Reading substitutions in a minibinder against 2-aminoethylphosphonate–pyruvate transaminase

A lone tyrosine, set beside a leucine in a helical stretch, marks the site considered here on 2-aminoethylphosphonate–pyruvate transaminase from Bacillota. The rest of the site mixes nonpolar, polar and acidic residues across helices and loops. The binder is a 78-residue miniprotein. Nothing here has been assayed: every structure and every effect on binding is a model's prediction.

Target sequence: MSTYKLLTPGPLTVSDSVRAAMDFDHCTWDDEYKQITQDIRQGILDIAQVVDQDYTCVLVQGSGTYGVEALIDTMVSPDDCLMVIRNGVYGDRIKEIADYAKLNVVDCPVAIDQVPDLDQIDQLLIENPQITHVIAVHSETTTGLLNPIEAIADRVKAHDKIFFADTISSFGGIPIDFTNIDGFVGSSNKCIQGVPGFAIVVVKRDLLADRAHNASTLSLDLYGQNQTLDQDHGKWRFTSPTHSVVAFNQALKEFKEEGGVTARHQRYAKNQEILSQGLKALGFKTFIPDLYQGPIITTFLYPEDRDISFQDMYDYIKSRGYVIYPGKLTDIDTFRIGNIGEIYPEDMEKVIAIMKEYLEGK

Starting binder: MRRRRPLEDIPLREDAAREVYEERGGKGILSPRIFERVLERLRASGSFEEFYDAVLSDSSLPYLNWNFLKELARYGRR

The two are predicted to dock like this:
């Protein structure tokens, strides 16, 4: 049985110590476990550079999508109107969530390889004064495109609207100015480098207080979940994923030891630079214009002079210790390589060397 | 494979860098205030590597792709 490192957008390859932290069964009622939960909530706020008096961190069982749905279900009422900015599968999923909830929606579709036009956002807000909330995805891992959420947030706040950001694939791995972001979503298995198990939802306390009775589901009600976490000093309202929680606590310690967002961002950015340069030198092209290309995952086009099967290439690279990811585009043959997790510049150099060997006909 | 440094250090030109911001899409992703901070890093740097590292280590800046930063610095050398 060979092992491999994940070059995927999450779940990620985690450290041995993060994985090892799960080797104990914690009691959810125990004060030490409750304190781990509170340490995680405070650690998230510290990373975001917001204070507990203004924002609360609510932990929700499930994947990042559960966090996005909890945010929308709790914070957007049938009398509100949500503008959804979407240029990929994860933006599309936000639209689907809003449609399932039967919310009033103003759609803002954007081409899959472009960022939103900031002047068009202004125009949509002027033309649709009924809009109360706007949401956008930061790192669209469909393609690797990075949306300018701070610039978008500034336009939204200039119109006195609430702005939410899906930062699931970016939080902890990219510096974010949360000044004009009223709520955001993260996940336990992304750039903080924990394992799958829970979503992270951070929202302004005064906005959440206004939503005590709005959620349409028991399990995704952020208001009720927050009350229990606060009042019972880190007790989750429903059974928590204890193994994932303690793994994430260890991941936060390692995050701080690396140097926080600044250091992790530098590593991810250097990884993407090395990978992109190396594969371009081998004849590959990137799908996303460099202006919009983020440091999390890269979509590559195949060289025009090659007939490459993705499955054949995947199997070759896997046999040499790395797993890459399929493309999400239907009309163009592509593949994706993520560069986050316990992944370092030397891993990028190894992947480039493996790809070179593959192309040379072996 | 290692990233190769450009073969030559060419002096940086701020006015050509502003053209990238104003005419080549920079306005679509950066506020004027954030762009001026990027220019401060460019002004203070004697090479592209110093510029890139300065931008990456400044947590007040959003992520900017190294190829975009390379083009920003490159236009400043015309």
């Amino acid at each position: 049985m060979s092992t491999y490192k994940l070059l995927t957008p999450g779940p990620l390859t985690v450290s041995d110590s993060v994985r090892a932290a799960m080797d104990f069964d914690h009691c959810t009622w125990d004060d030490e476990y409750k304190q781990i939960t509170q340490d995680i909530r405070q650690g998230i706020l510290d990373i975001a550079q917001v204070v507990d008096q203004d924002y609360t961190c609510v932990l929700v069982q499930g994947s990042g999508t559960y966090g996005v749905e909890a945010l929308i279900d709790t914070m957007v009422s049938p009398d509100d109107c949500l503008m959804v900015i979407r240029n990929g599968v994860y933006g599309d999923r936000i639209k689907e969530i809003a449609d399932y909830a039967k919310l009033n929606v103003v759609d803002c579709p954007v081409a899959i390889d472009q960022v939103p036009d900031l002047d068009q956002i202004d125009q949509l807000l002027i033309e649709n004064p009924q809009i109360t909330h706007v949401i956008a995805v930061h790192s669209e891992t469909t393609t690797g495109l990075l949306n300018p959420i701070e610039a978008i947030a500034d336009r939204v706040k200039a119109h006195d609207k609430i702005f939410f950001a899906d930062t699931i694939s970016s939080f902890g791995g990219i510096p974010i100015d949360f000044t004009n972001i009223d709520g955001f979503v993260g996940s336990s298995n992304k750039c903080i480098q924990g394992v799958p198990g829970f979503a992270i939802v951070v929202v302004k306390r005064d906005l959440l207080a206004d939503r005590a009775h709005n959620a349409s589901t028991l399990s995704l009600d952020l208001y009720g979940q927050n009350q229990t976490l606060d009042q019972d000093h880190g007790k989750w309202r429903f059974t928590s994923p204890t193994h994932s929680v303690v793994a994430f606590n260890q991941a936060l310690k390692e995050f701080k030891e690396e140097g926080g967002v600044t250091a992790r961002h530098q590593r991810y950015a250097k990884n993407q630079e090395i990978l992109s340069q190396g594969l371009k030198a081998l004849g590959f092209k990137t799908f996303i214009p460099d202006l919009y290309q983020g440091p999390i995952i890269t979509t590559f086009l195949y060289p025009e002079d090659r007939d490459i099967s993705f499955q054949d290439m995947y199997d070759y690279i896997k046999s040499r210790g790395y797993v890459i990811y399929p493309g999400k585009l239907t009309d163009i043959d592509t593949f994706r390589i993520g560069n986050i997790g316990e992944i370092y510049p030397e891993d990028m150099e190894k992947v480039i060397a493996i790809m070179k060997e593959y192309l040379e006909g072996k | 494979m290692r990233r190769r440094r450009p073969l030559e250090d060419i002096p940086l030109r701020e006015d050509a860098a502003r053209e990238v911001y104003e005419e080549r899409g920079g306005k679509g992703i950066l506020s004027p205030r954030i762009f001026e901070r990027v220019l401060e890093r460019l002004r203070a740097s004697g090479s592209f590597e110093e510029f890139y590292d300065a931008v990456l280590s400044d947590s007040s800046l959003p992520y900017l792709n190294w190829n975009f930063l390379k083009e920003l610095a490159r236009y400043g050398r015309r």

Each mutant is built from, and compared with, the parent sequence, meaning the best design so far. Substitutions are always in the binder.

G28K replaces a loop glycine that only grazes target V115, L118 and P148. Tighter binding is computed for this mutant, which becomes the parent sequence. The lysine keeps those light contacts and also brushes target Y292, so the gain may come from having a side chain that reaches the tyrosine.

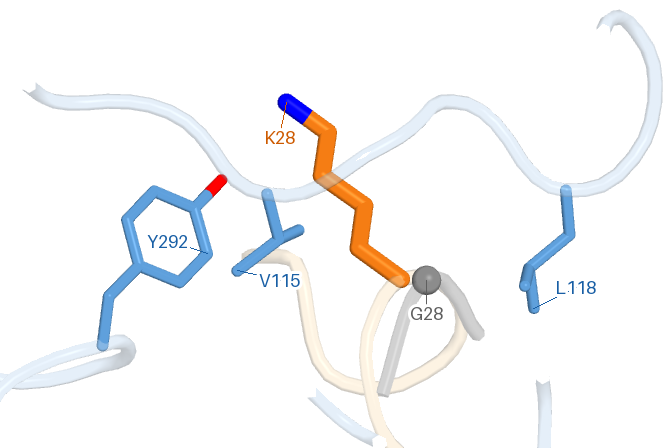
G28K near target V115, L118 and Y292, with the old side chain gray, the new one orange and target residues blue. Dashes in these pictures mark polar contacts in a single prediction; the discussion ignores those that don't recur across predictions.

S57N changes a helix 3 serine in faint contact with target T262 and Q266. The mutant is predicted to bind about as strongly as the parent sequence and is not kept. Asparagine skims the same residues, apparently adding little.

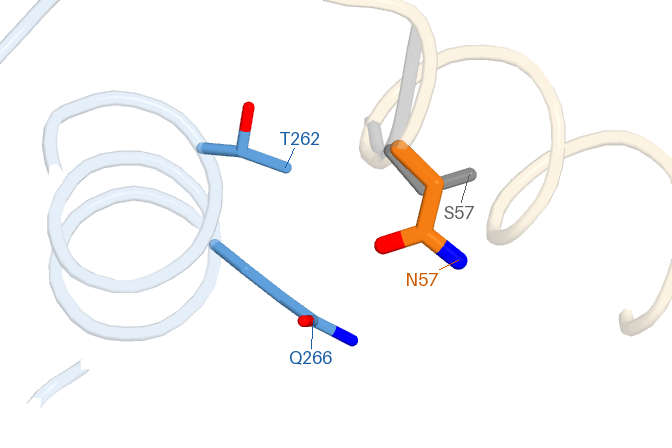
S57N beside target T262 and Q266.

F68A removes a helix 4 aromatic ring that rests against target L291. In the model, this mutant behaves as a severely compromised binder, and it is dropped. It cannot be placed reliably on the target. The ring probably supplies nonpolar surface that alanine cannot, and may also support the binder's fold.

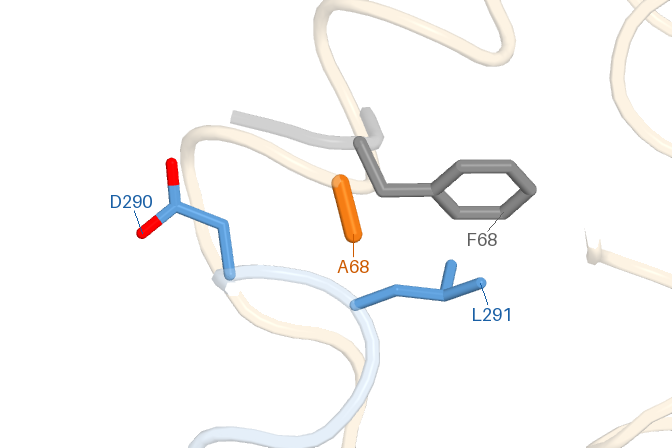
F68A beside target D290 and L291.

L56F enlarges a helix 3 leucine lying against target Q266 and A269. The substitution boosts predicted affinity and is carried forward. Phenylalanine also meets target H265, and the binder shifts. Binder S31, R37 and P62 gain contacts with target D154, D177 and E150, respectively, while binder I29, Y63 and N65 lose theirs with target P148, G294 and D290. The benefit may owe more to this repositioning than to the ring itself.

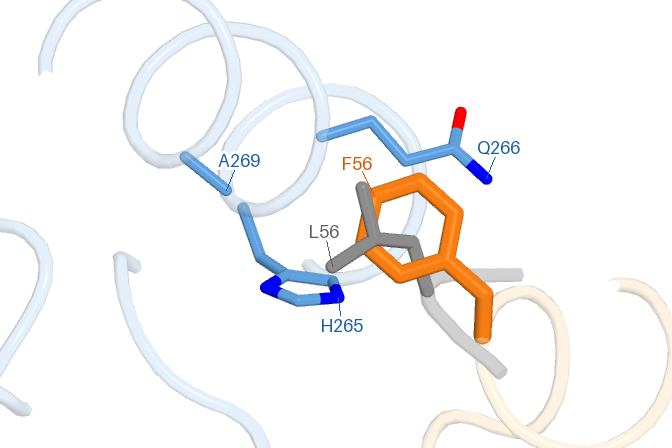
L56F with target H265, Q266 and A269.

E71L and G76L come together in helix 4, where the glutamate just reaches target L291 and the glycine has no lasting target contact. Against the parent sequence, the modelled hold is firmer, and both are kept. Binder L71 settles against target L291, L76 stays free, and the backbone of binder F56 gains a hydrogen bond to target Q266. Pairing leucine with leucine is a plausible explanation, though neither substitution is tested alone.

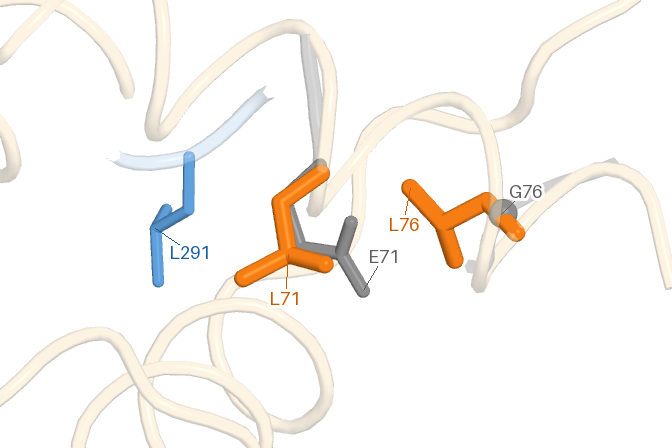
E71L and G76L, shown with target L291.

I29V and R33T shorten two side chains. The loop isoleucine lies against target L291 and Y292, while the helix 2 arginine forms salt bridges with target D154 and D177 and touches T179. Much weaker binding is computed, and the pair is discarded. Valine retains its partners, but threonine only grazes D154. Binder Y63 gains contact with target H265, and binder F56 loses its hydrogen bond. The missing salt bridges are the likelier cause, although valine may contribute.

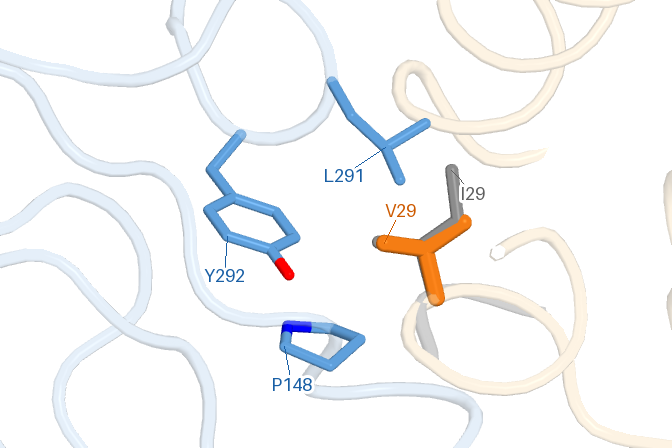
I29V with target P148, L291 and Y292.

S57N returns alongside N65S, L69V and R74E in helix 4. Binder S57 now hydrogen-bonds to target Q266, binder R74 forms a salt bridge with target D290, and the other two make no stable target contact. The mutant is predicted to bind more strongly than the parent sequence, so all four are adopted. N57 keeps the hydrogen bond, while S65, V69 and E74 have no steady partner on the target. Binder S59 gains target P175 and V261, and binder Y63 gains H265, but binder F56 and N67 give up interactions. These mixed changes single out no cause.

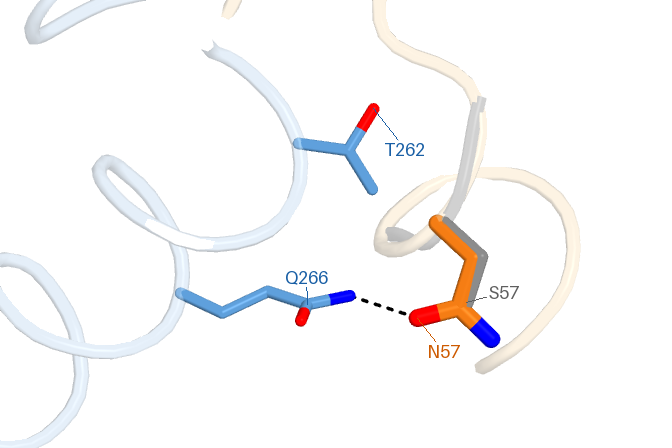
S57N in the combined mutant, with target T262 and Q266.

K28E reverses the charge of the loop lysine that lightly touches target V115, L118, P148 and Y292. The modelled mutant is roughly equivalent to the parent sequence, and lysine stays. Glutamate hydrogen-bonds to Y292, suggesting that reach matters more here than the sign of the charge.

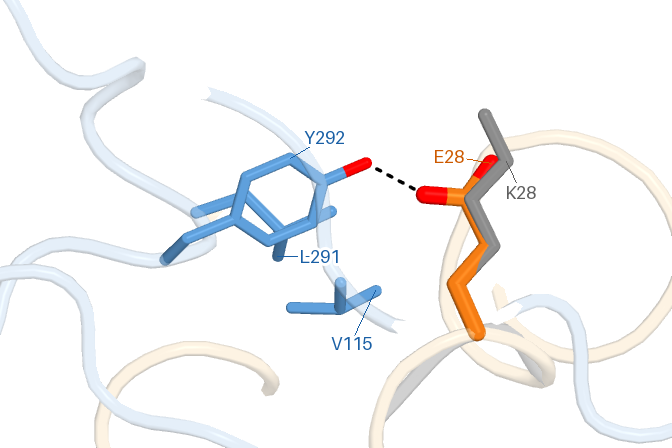
K28E near target V115, L291 and Y292.

S31L replaces a loop serine that nestles against target A151 and D154 and hydrogen-bonds to the latter. The substitution badly compromises predicted affinity and is rejected. Leucine touches both residues but loses the bond. Binder R33 and R37 also lose their salt bridges to target D177, and R33 leaves target T179. A small hydroxyl seems to suit this acidic spot, where nonpolar bulk may displace its neighbors.

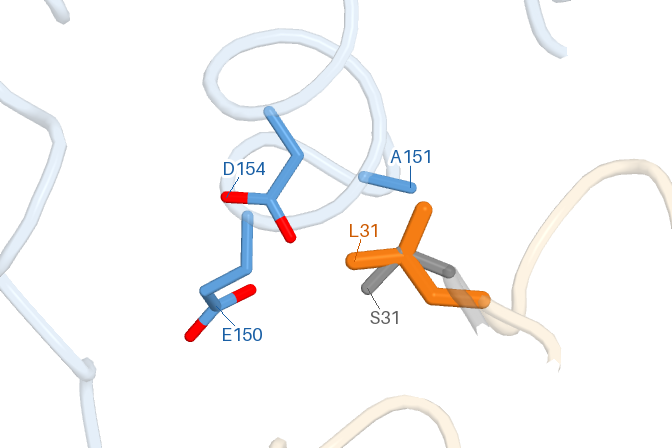
S31L with target E150, A151 and D154.

I34Y puts an aromatic ring in place of a helix 2 isoleucine that abuts target D177. The mutant is a far weaker predicted hit than the parent sequence and is set aside. No dependable bound arrangement emerges. Tyrosine may be too large for the space, but there are no contacts to confirm this.

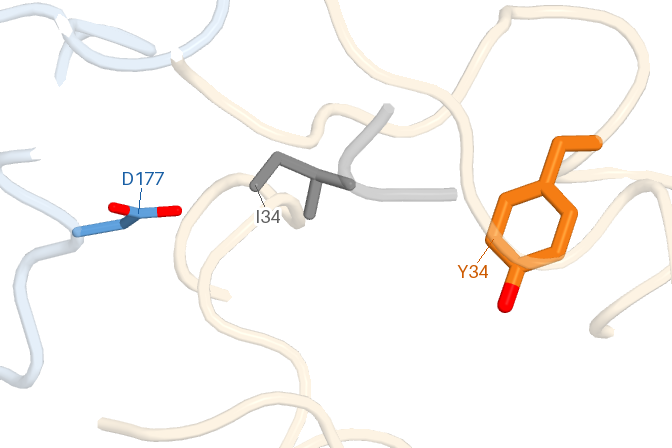
I34Y laid onto the parent sequence's pose, beside target D177.

S59E alters a loop serine that touches target P175, V261 and T262 and hydrogen-bonds to T262. The computed hold is neither firmer nor looser to any clear degree, so serine remains. Glutamate keeps the hydrogen bond without the close packing, which hints that the packing is dispensable.

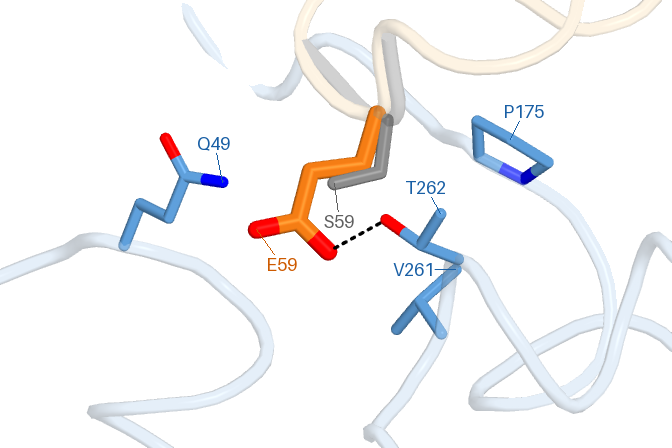
S59E with target Q49, P175, V261 and T262.

P62K exchanges a loop proline seated against target E150 and D177. Far weaker binding is computed, and proline is retained. Lysine keeps both contacts and even adds a salt bridge to D177, while binder Y63 gains target G294. However, binder S31 and R33 lose packing against target D154 and T179, and binder F56 loses a backbone hydrogen bond to target H265. Proline's rigidity probably organizes the surrounding interface in a way that a new charge pair cannot replace.

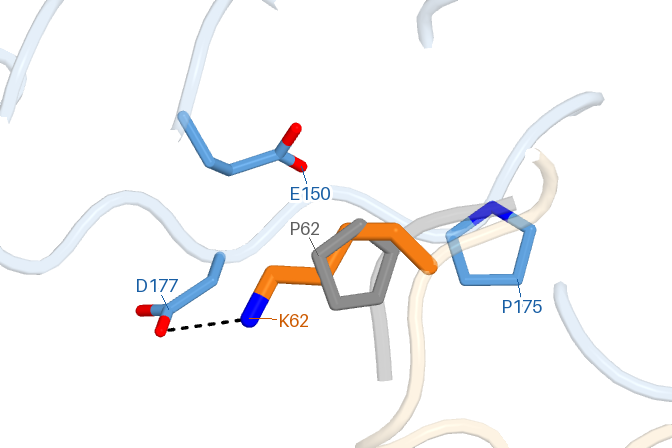
P62K with target E150, P175 and D177.

R33E and L64Y change the arginine that engages target D154, D177 and T179, and a helix 4 leucine against target L146 and P148. The mutant is predicted to bind much less strongly than the parent sequence, and neither change is kept. Tyrosine adds target N147 and a hydrogen bond to the L146 backbone, and other contacts appear elsewhere. Yet glutamate finds no steady partner, and binder S31 leaves target A151 and D154. Repulsion from the aspartates is a reasonable suspect, though the two effects cannot be separated.

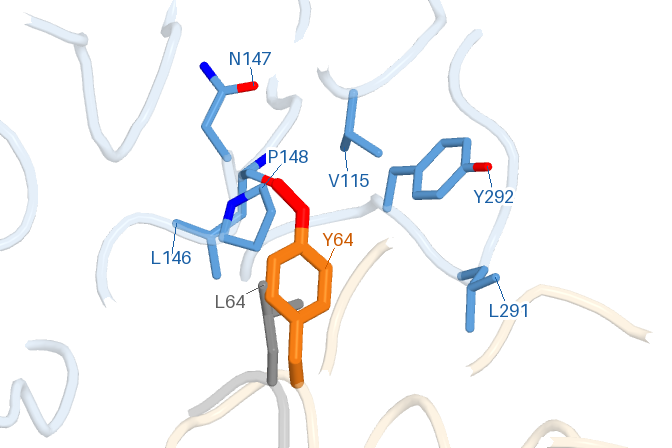
L64Y among target V115, L146, N147, P148, L291 and Y292.

R33K keeps the positive charge where arginine bridges target D154 and D177 and touches T179. In the model it behaves as a greatly impaired binder, and arginine stays. Lysine holds no stable contact, binder R37 loses its salt bridge to D177, and binder S31 and S59 lose some packing. Charge alone therefore seems insufficient. Arginine's broad guanidinium group can probably span both aspartates in a way that lysine's single amine cannot.

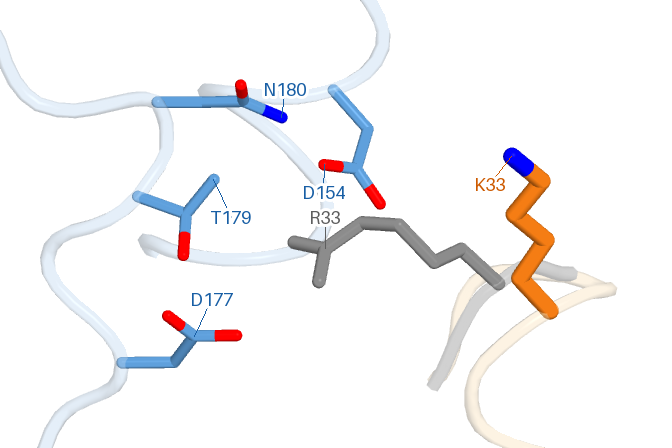
R33K with target D154, D177, T179 and N180.

F56E replaces the phenylalanine that lies across target H265, Q266 and A269 and has a backbone hydrogen bond to H265. The substitution leaves predicted affinity about unchanged and is not adopted. Glutamate preserves the backbone bond and the Q266 contact. Binder W66 gains H265, while binder S59 loses target P175. The ring thus appears unnecessary in this setting, perhaps because the tryptophan compensates.

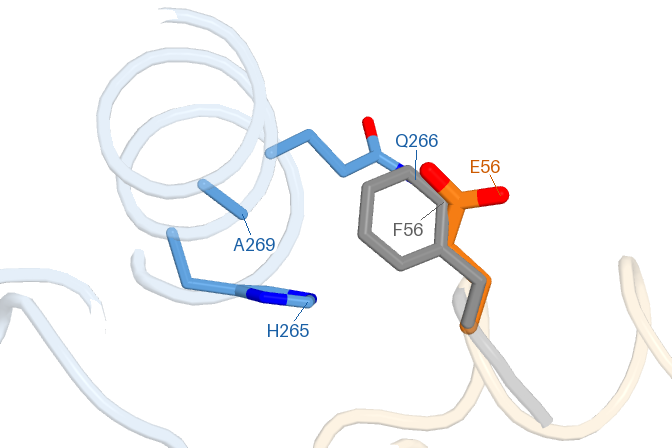
F56E with target H265, Q266 and A269.

R5K, P6A, S65A and N67Q span an early loop and helix 4. Of the old residues, only N67 steadily engages the target, through hydrogen bonds to the backbone of L291 and Q293. The mutant is a comparable predicted hit, so the parent sequence stands. Glutamine bonds to the target backbone at D290 and Q293, the other three remain unengaged, and binder P62 loses target D177. Either amide seems able to serve at position 67.

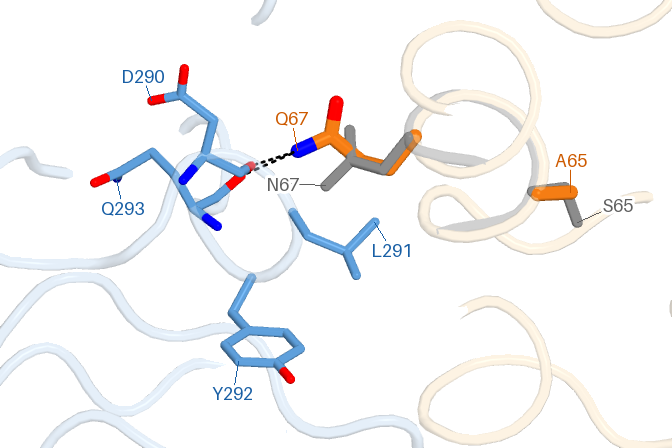
N67Q and S65A with target D290, L291, Y292 and Q293.

The best design carries G28K, L56F, S57N, N65S, L69V, E71L, R74E and G76L. It is predicted to bind far better than the starting binder, and its interface is modelled with confidence.

Final binder: MRRRRPLEDIPLREDAAREVYEERGGKKILSPRIFERVLERLRASGSFEEFYDAVFNDSSLPYLSWNFVKLLAEYLRR

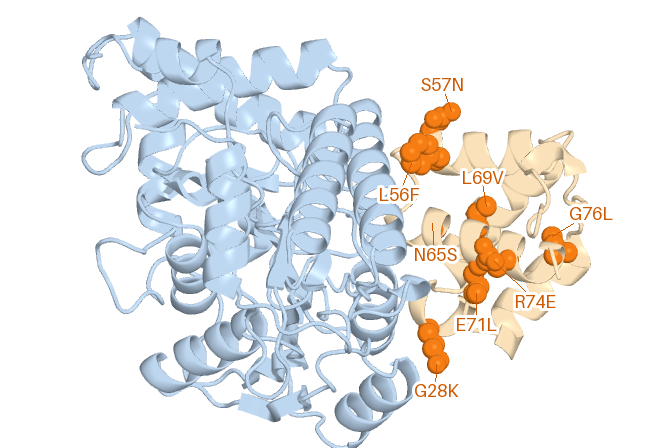
The final complex, with the target pale blue, the binder pale orange and side chains that differ from the start as orange spheres.

The predictions favor a precise fit around the target's acidic E150, D154 and D177. On the binder, that means arginine at 33, a small hydrogen-bonding serine at 31, isoleucine at 34 and proline at 62, with R37 adding a salt bridge. Around target L291 and Y292, they favor nonpolar side chains such as binder I29 and L71, and a long side chain of either charge at 28. Binder F68 is worth keeping, although it is not among the final direct contacts.

Binder Y63 and L64 cover the nonpolar surface near target L146, and binder W66 and K70 meet target E273, but none is substituted alone, so their requirements remain open. Binder positions 56, 57, 59 and 67 tolerate the polar alternatives tried. The predictions argue against adding bulk at 31 or 34, stripping the ring from 68, trading the proline at 62 for a charge, or replacing the arginine at 33, even with lysine.